Q: The target is emfourin, a bacterial protealysin inhibitor: MELTISVVRSGGIAGMRTAWDVHLDDSADDAESWRSLIEDCPWDAAPDVAKPDRFVYRITVNDRTVTVPESAIGPWRALTDRVRDAAERAGGPAR

The starting nanobody, numbered sequentially like the target, is: QVQLVESGGGLVQAGDSLRLSCAASGRTSSTRNMAWFRQAPGKEREFVAAIGGVTEYPYYADSVRGRFTISKDNAKNTVNLRMNSLKSEDTAIYYCAAKRRGEGSDIFTSSGYAYWGQGTQVTVSS

A model of the two together, with the target as the first chain:
């Protein structure tokens, strides 16, 4: 089973958009640690959409998506940081 | 095949502090998030606090935020709940719960948890 994780950060004064993506299959050495991190996140509690001049994160794992304002990112920070770090090692954020 | 045993309950006065512990044993590698729920007589079981199994991120019900602190000791497979500024409204049986690995992501509802302890009574007199 493949695992596809996308994090899209939108907002700021100019409405900037930055995206990070990770793709891996079950044979990847760290697939279980990714799954454990995803399972810790509060998918059953979707916070309100962010106000102007704040970043909003759209986090997608396979078919499941949540939108999280930066003010509520705490429970998601470990996942979004790991996605960003992995994507930047592979060649930087997508536009 | 996971057993959860709560301890630390008792009778205290309003304003006092109490520390609950939940010891996990058995196939603990099959558990993820752990939580505390409570049930007062005649009421439904309600969420109190949870902690992420990997992230250790704490979650709190609004009624206890700022007064209760959840923490985890991975070496002992225990989860602790420090309860400060206790109120009579905190009187309940407190249950420890743990999610099974791979069983979804419901953190705040009791149906999201596969393993349960037998509970420990906390009574707060005014």
């Amino acid at each position: 089973m493949e695992l596809t994780i996308s994090v899209v950060r939108s907002g700021g004064i100019a409405g900037m958009r930055t995206a990070w993506d990770v793709h891996l299959d079950d044979s990847a050495d760290d697939a279980e640690s990714w799954r454990s991190l995803i399972e810790d996140c509060p998918w059953d509690a979707a916070p309100d959409v962010a106000k102007p001049d704040r970043f909003v994160y759209r986090i997608t794992v396979n078919d499941r998506t949540v939108t999280v304002p930066e003010s509520a990112i705490g429970p998601w920070r470990a996942l979004t940081d790991r996605v960003r770090d992995a994507a930047e090692r592979a060649g930087g954020p997508a536009r | 095949q996971v057993q959860l045993v709560e301890s630390g309950g008792g009778l205290v006065q309003a304003g006092d502090s109490l520390r609950l512990s939940c010891a996990a044993s058995g196939r603990t590698s099959s558990t993820r998030n752990m939580a505390w729920f409570r049930q007062a007589p005649g009421k439904e079981r309600e969420f109190v606090a949870a902690i992420g199994g990997v992230t250790e991120y704490p979650y709190y019900a609004d009624s206890v935020r700022g007064r209760f602190t959840i923490s985890k000791d991975n070496a002992k497979n225990t989860v602790n709940l420090r309860m400060n500024s206790l109120k009579s409204e905190d009187t309940a049986i407190y249950y420890c719960a743990a999610k099974r690995r791979g069983e979804g992501s419901d953190i705040f509802t009791s149906s999201g948890y596969a393993y349960w302890g037998q509970g420990t009574q906390v009574t707060v007199s005014s």

A: Every structure and binding effect discussed here is predicted rather than measured.

Q: What does V54R+Y57I do to the binder?

A: The predicted effect is strongly negative, with no reliable binding pose. V54 lay against target S36 and Y57 against target G74 and P75. Either mutation could have spoiled the fit.

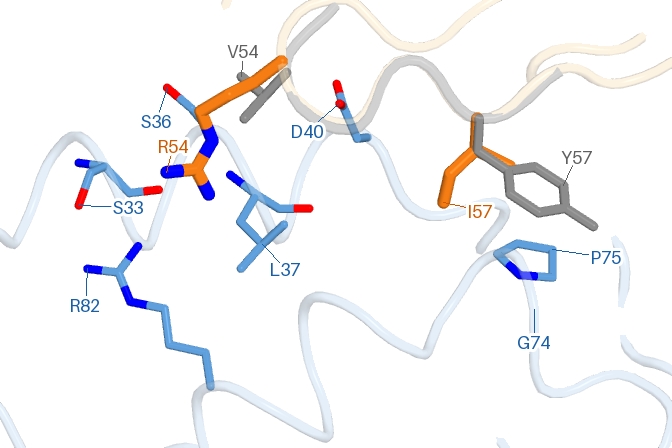
V54R+Y57I on the earlier pose near target S36, G74 and P75, with old side chains gray, new ones orange and target residues blue. In every panel, a dashed line is a polar contact in that particular model; a bond that most other predictions lack is treated as absent in the text.

Q: What about D106L, in CDR3?

A: Its predicted effect is positive, making it the current lead. Aspartate sat beside the target's equally negative D44. Leucine keeps that contact, probably without the repulsion, and binder V54 gains target L37.

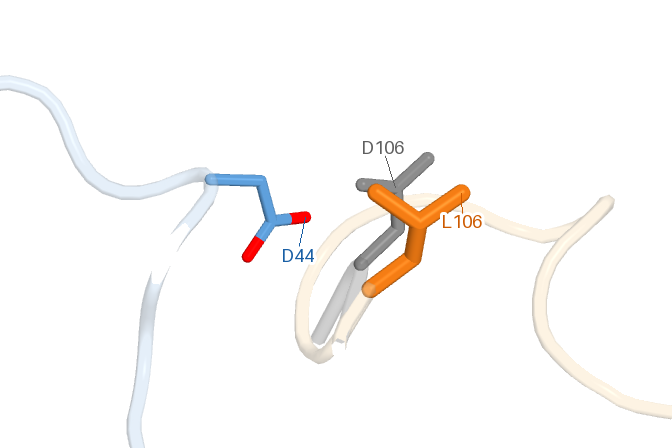
D106L beside target D44.

Q: And I107K next door?

A: The predicted effect is positive, so it is carried forward. Isoleucine touched target P42 and made a backbone hydrogen bond to D44. Lysine instead forms a salt bridge with D44, while binder K99 pairs with target E39. Positive charge plausibly suits this acidic patch.

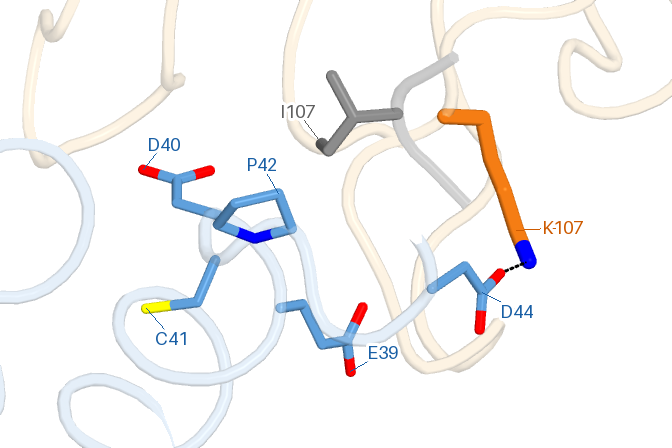
I107K with target P42 and D44.

Q: How does G104Y fare?

A: It has a negative predicted effect. Glycine's backbone hydrogen-bonded to target R64, whereas tyrosine spreads over I38, E39, W43 and R64. Binder K99 loses its salt bridge and S105 its bonds to the target backbone, so the ring may be displacing the surrounding loop.

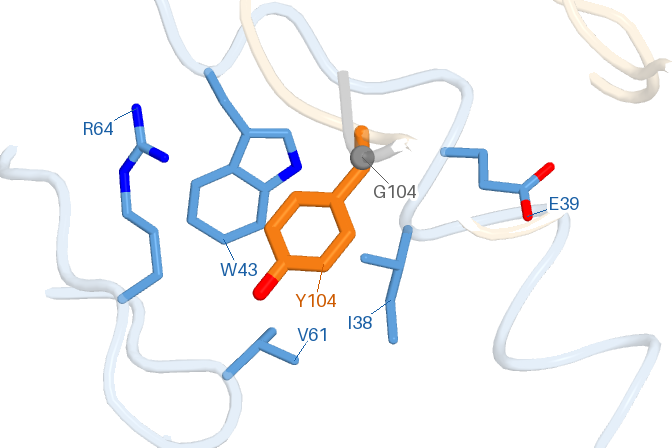
G104Y among target I38, E39, W43 and R64.

Q: What happens with R32Y, in CDR1?

A: The predicted effect is large and negative. Arginine formed salt bridges with target E32 and E39, and tyrosine finds no lasting contact. This lead appears to rely on that charge pairing.

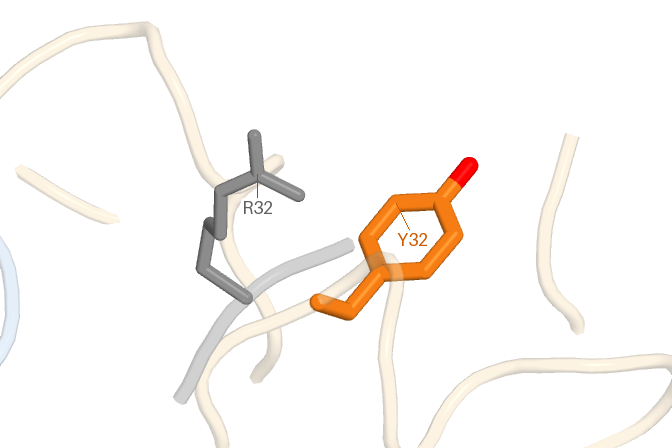
R32Y, with the old binder laid onto the new pose and no target residue near enough to draw.

Q: What if the variant is G104Y+L106S?

A: Strongly negative is the prediction. Tyrosine again covers target I38, E39 and W43. In the current lead, binder L106 touches target D40 and bonds through its backbone to E39 and C41, but serine only grazes D44. Since G104Y alone costs less, serine probably adds to the loss.

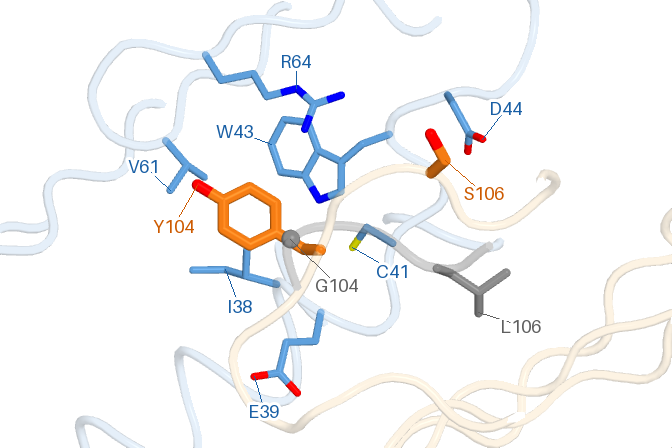
G104Y+L106S near target E39, W43 and D44.

Q: And R32G+N33E+Y57D?

A: The predicted effect is sharply negative, and no dependable pose emerges. The binder gives up R32's salt bridges and Y57's contact with target G74 and P75, while N33, which skimmed target D40, turns acidic. Repulsion is plausible, but the causes cannot be separated.

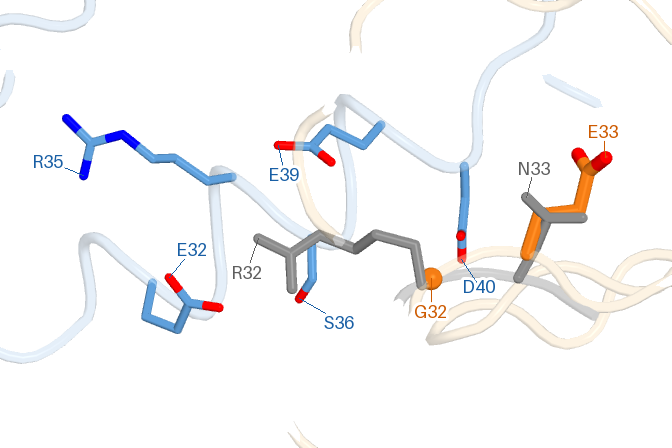
R32G and N33E on the earlier pose, near target E32, E39 and D40.

Q: How about Y57W+E103N+G104W?

A: This variant has a large negative predicted effect. Binder W57 keeps target G74 and P75, and N103, like the glutamate before it, hardly reaches target E39. W104 trades glycine's backbone bond for broad contact from target I38 to R64, yet binder K99 and S105 lose polar contacts. More buried surface apparently need not mean a better fit.

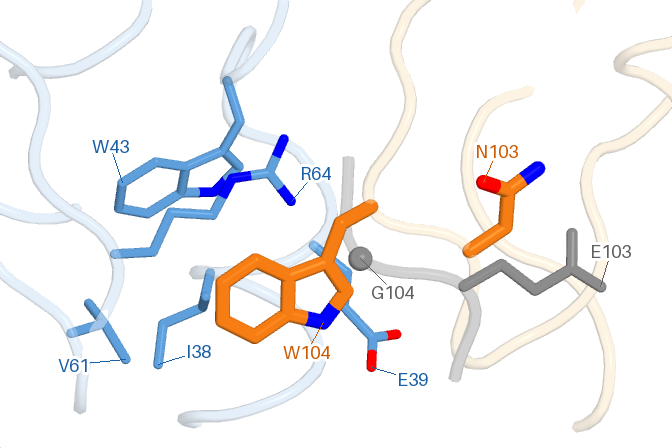
G104W and E103N near target I38, E39, W43, V61 and R64.

Q: What does K99P+E103L+G104Y do?

A: The predicted effect is positive, and it becomes the current lead. Proline gives up K99's salt bridge to target E39, which binder R101 now makes. Where glutamate hardly touched, L103 nestles against target M1, L3, R35 and I38 and bonds through its backbone to W43. Y104 lies on target W43, V61 and R64, hydrogen-bonding to V61's backbone, while binder R32 loses contacts.

Tyrosine alone was unfavorable, so it seems to need this altered loop, though no mutation can take sole credit.

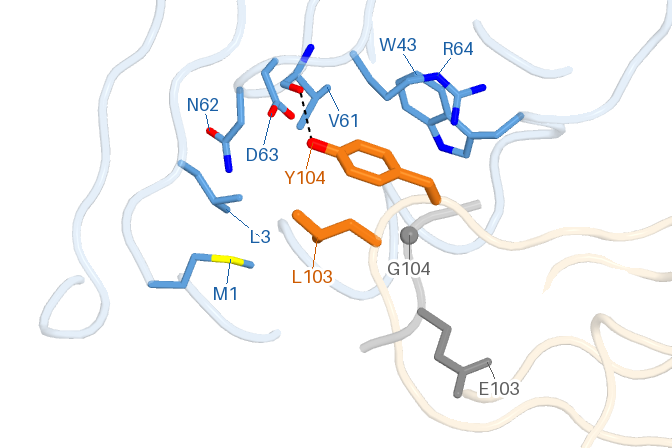
E103L and G104Y near target M1, L3, W43, V61 and R64, with the old binder laid onto the new pose.

Q: What follows from F108N?

A: A strongly negative predicted effect. Phenylalanine rested on target P42, D44 and A45, whereas asparagine keeps only the backbone hydrogen bond to D44. The ring's nonpolar contact is probably what matters.

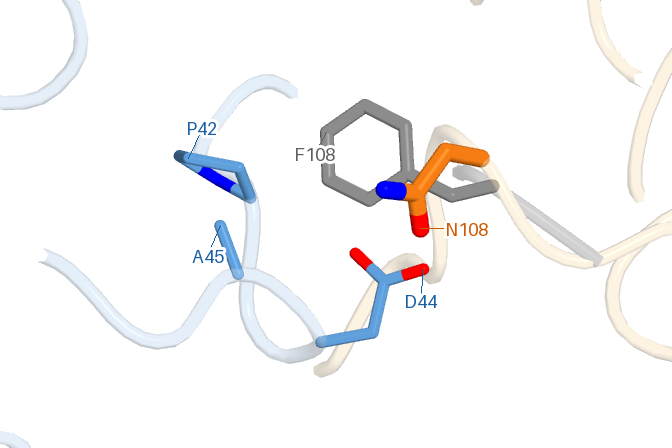
F108N beside target P42, D44 and A45.

Q: And T55S+L103E+F108Y?

A: The predicted effect is heavily negative. Serine preserves threonine's bonds to target D40. However, binder E103 abandons leucine's hydrophobic patch, and Y108 only brushes target P42, D44 and A45, where phenylalanine sat snugly. Either could be responsible.

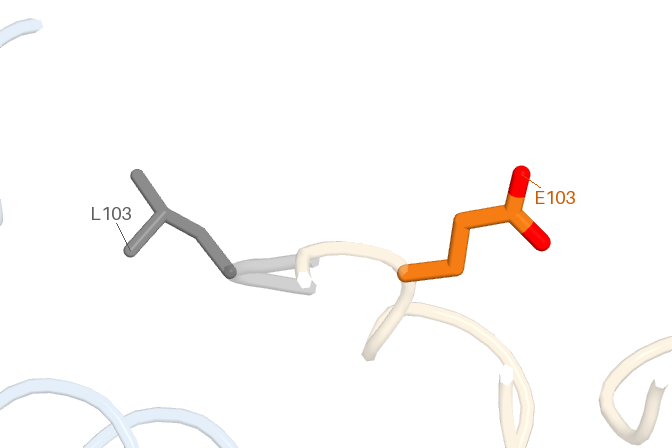
L103E, with the old binder laid onto the new pose and no target residue near enough to draw.

Q: What about L103E by itself?

A: Alone, it has a large negative predicted effect too. Glutamate leaves target M1, L3, R35 and I38 and merely grazes E39, and binder Y104 loses target W43 and V61. Leucine seems both to anchor the loop and to position its neighbor.

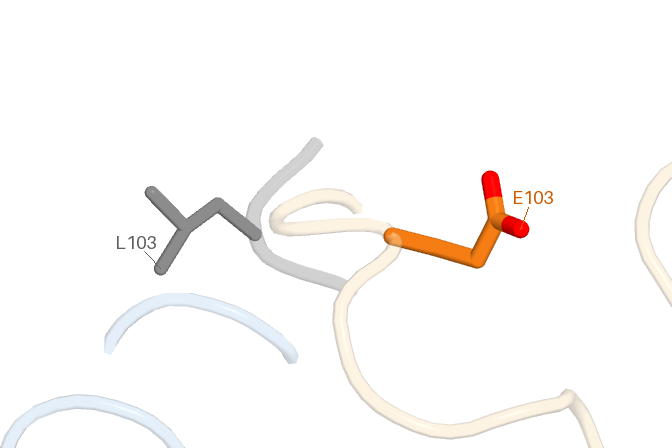
L103E as a single mutation, with the old binder laid onto the new pose and no target residue in range.

Q: How does E56G+K107I compare?

A: Its predicted effect is positive, giving a new current lead. Binder position 56 hardly touches target D40 before or after. K107 lay along target D40 to P42 but no longer had its salt bridge. Isoleucine keeps the P42 contact and the backbone bond to D44, and binder T109 gains hydrogen bonds to D44.

The rearranged loop may no longer need lysine, or removing an acid near target D40 may help. The pair leaves this open.

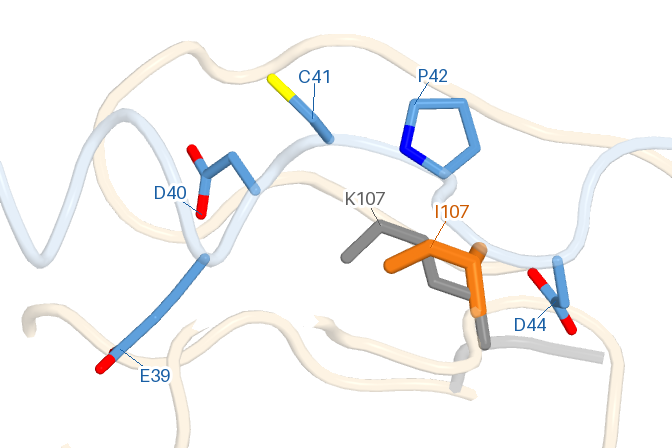
K107I along target E39 to D44.

Q: What does G102A change?

A: The predicted effect is neutral, and the lead stays. Both residues only skim target E39, so the added methyl has little to engage. Binder L103 loses target R35 and binder R101 comes close to that like charge, at no evident cost.

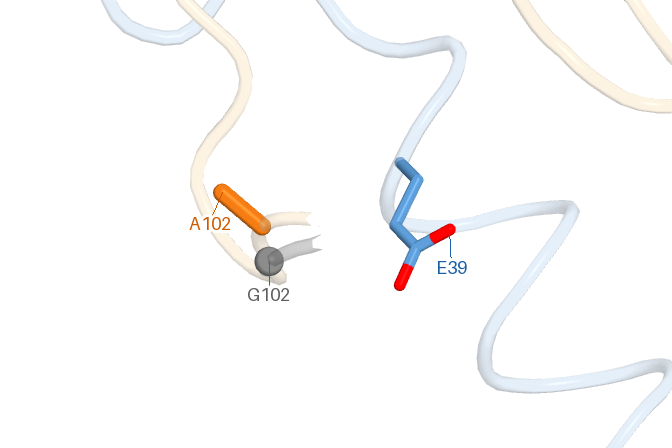
G102A near target E39.

Q: And R101K?

A: Essentially no effect is predicted, so arginine remains. It pairs with target E32 and E39, while lysine retains only E32. Keeping a positive charge there may be enough.

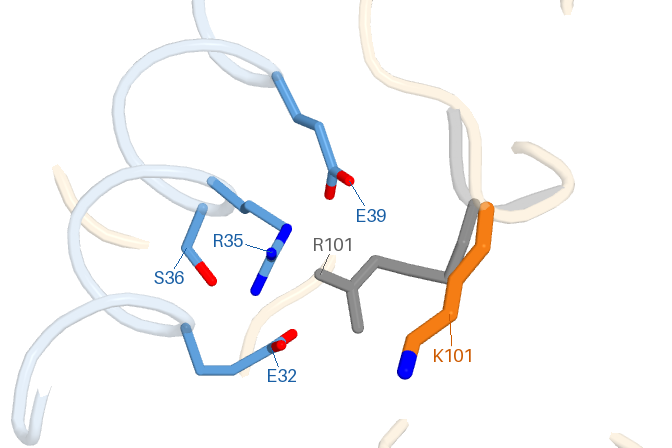
R101K near target E32 and E39.

Q: What comes of T55P+G102A+Y104I?

A: The predicted effect is strongly negative, with no trustworthy pose. Proline lacks both the backbone NH and the hydroxyl available to T55 for bonding target D40. Isoleucine cannot reproduce Y104's hydrogen bonds to target V61 and D63. G102A was neutral alone, so these two are the likelier causes.

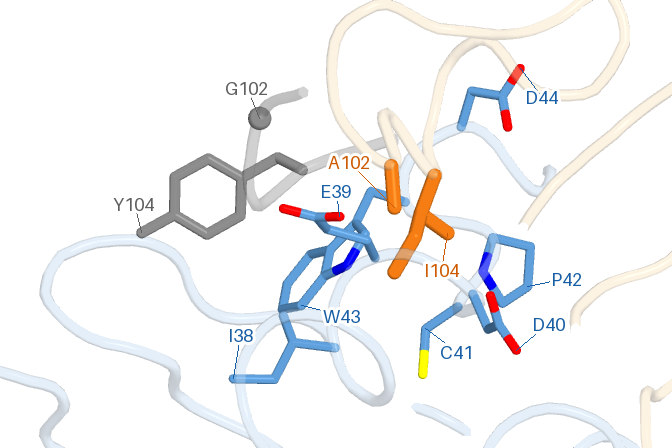
Y104I and G102A on the earlier pose, near target I38 to D44.

Q: How does F108N fare in the current lead?

A: Again the predicted effect is large and negative. The backbone bond to target D44 survives, but the ring's contact with P42, D44 and A45 disappears, suggesting that this lead needs it just as much.

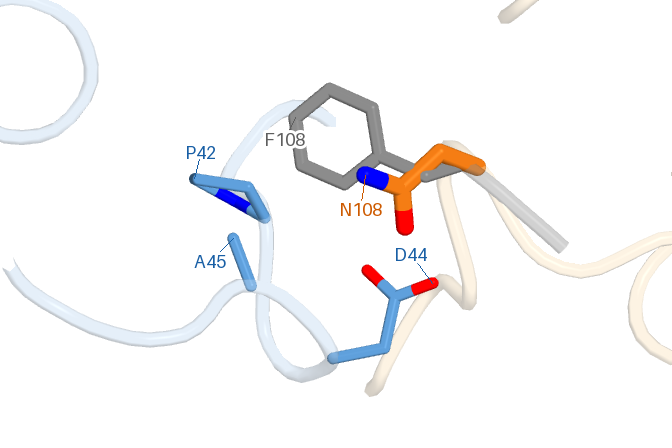
F108N in the current lead, beside target P42, D44 and A45.

Q: Which design is best overall?

A: The lead carrying E56G+K99P+E103L+G104Y+D106L, with isoleucine restored at 107. It is predicted to bind far better than the start, with a confidently modelled interface.

Its sequence is: QVQLVESGGGLVQAGDSLRLSCAASGRTSSTRNMAWFRQAPGKEREFVAAIGGVTGYPYYADSVRGRFTISKDNAKNTVNLRMNSLKSEDTAIYYCAAPRRGLYSLIFTSSGYAYWGQGTQVTVSS

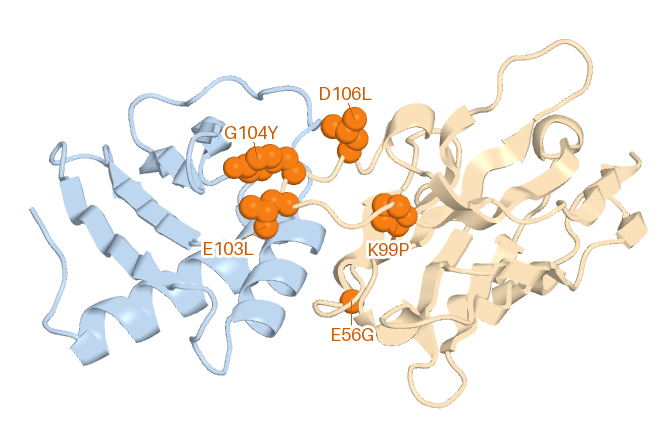
The final complex, with the target pale blue, the binder pale orange and side chains that differ from the start as orange spheres.

Q: What does this target want from a binder?

A: The predictions favor hydrophobic anchors around an acidic stretch. In CDR3, leucine at 103 covers target L3, R35 and I38, phenylalanine at 108 covers P42 to A45, and an uncharged residue at 106 faces D44. Tyrosine at 104 suits target W43, V61 and R64, but was favorable only alongside P99 and L103. Arginine or lysine at 101 meets target E32, and binder residues 107 to 109 hydrogen-bond to D44.

In CDR2, the favored designs keep bonds from G53, V54 and T55 to target D40, with Y57 and Y59 against target P75.

The predictions argue against acids at binder 103 or 106, asparagine at 108, bulk at 104 without the supporting loop changes, and removing a charge such as R32 while its salt bridges still hold the interface.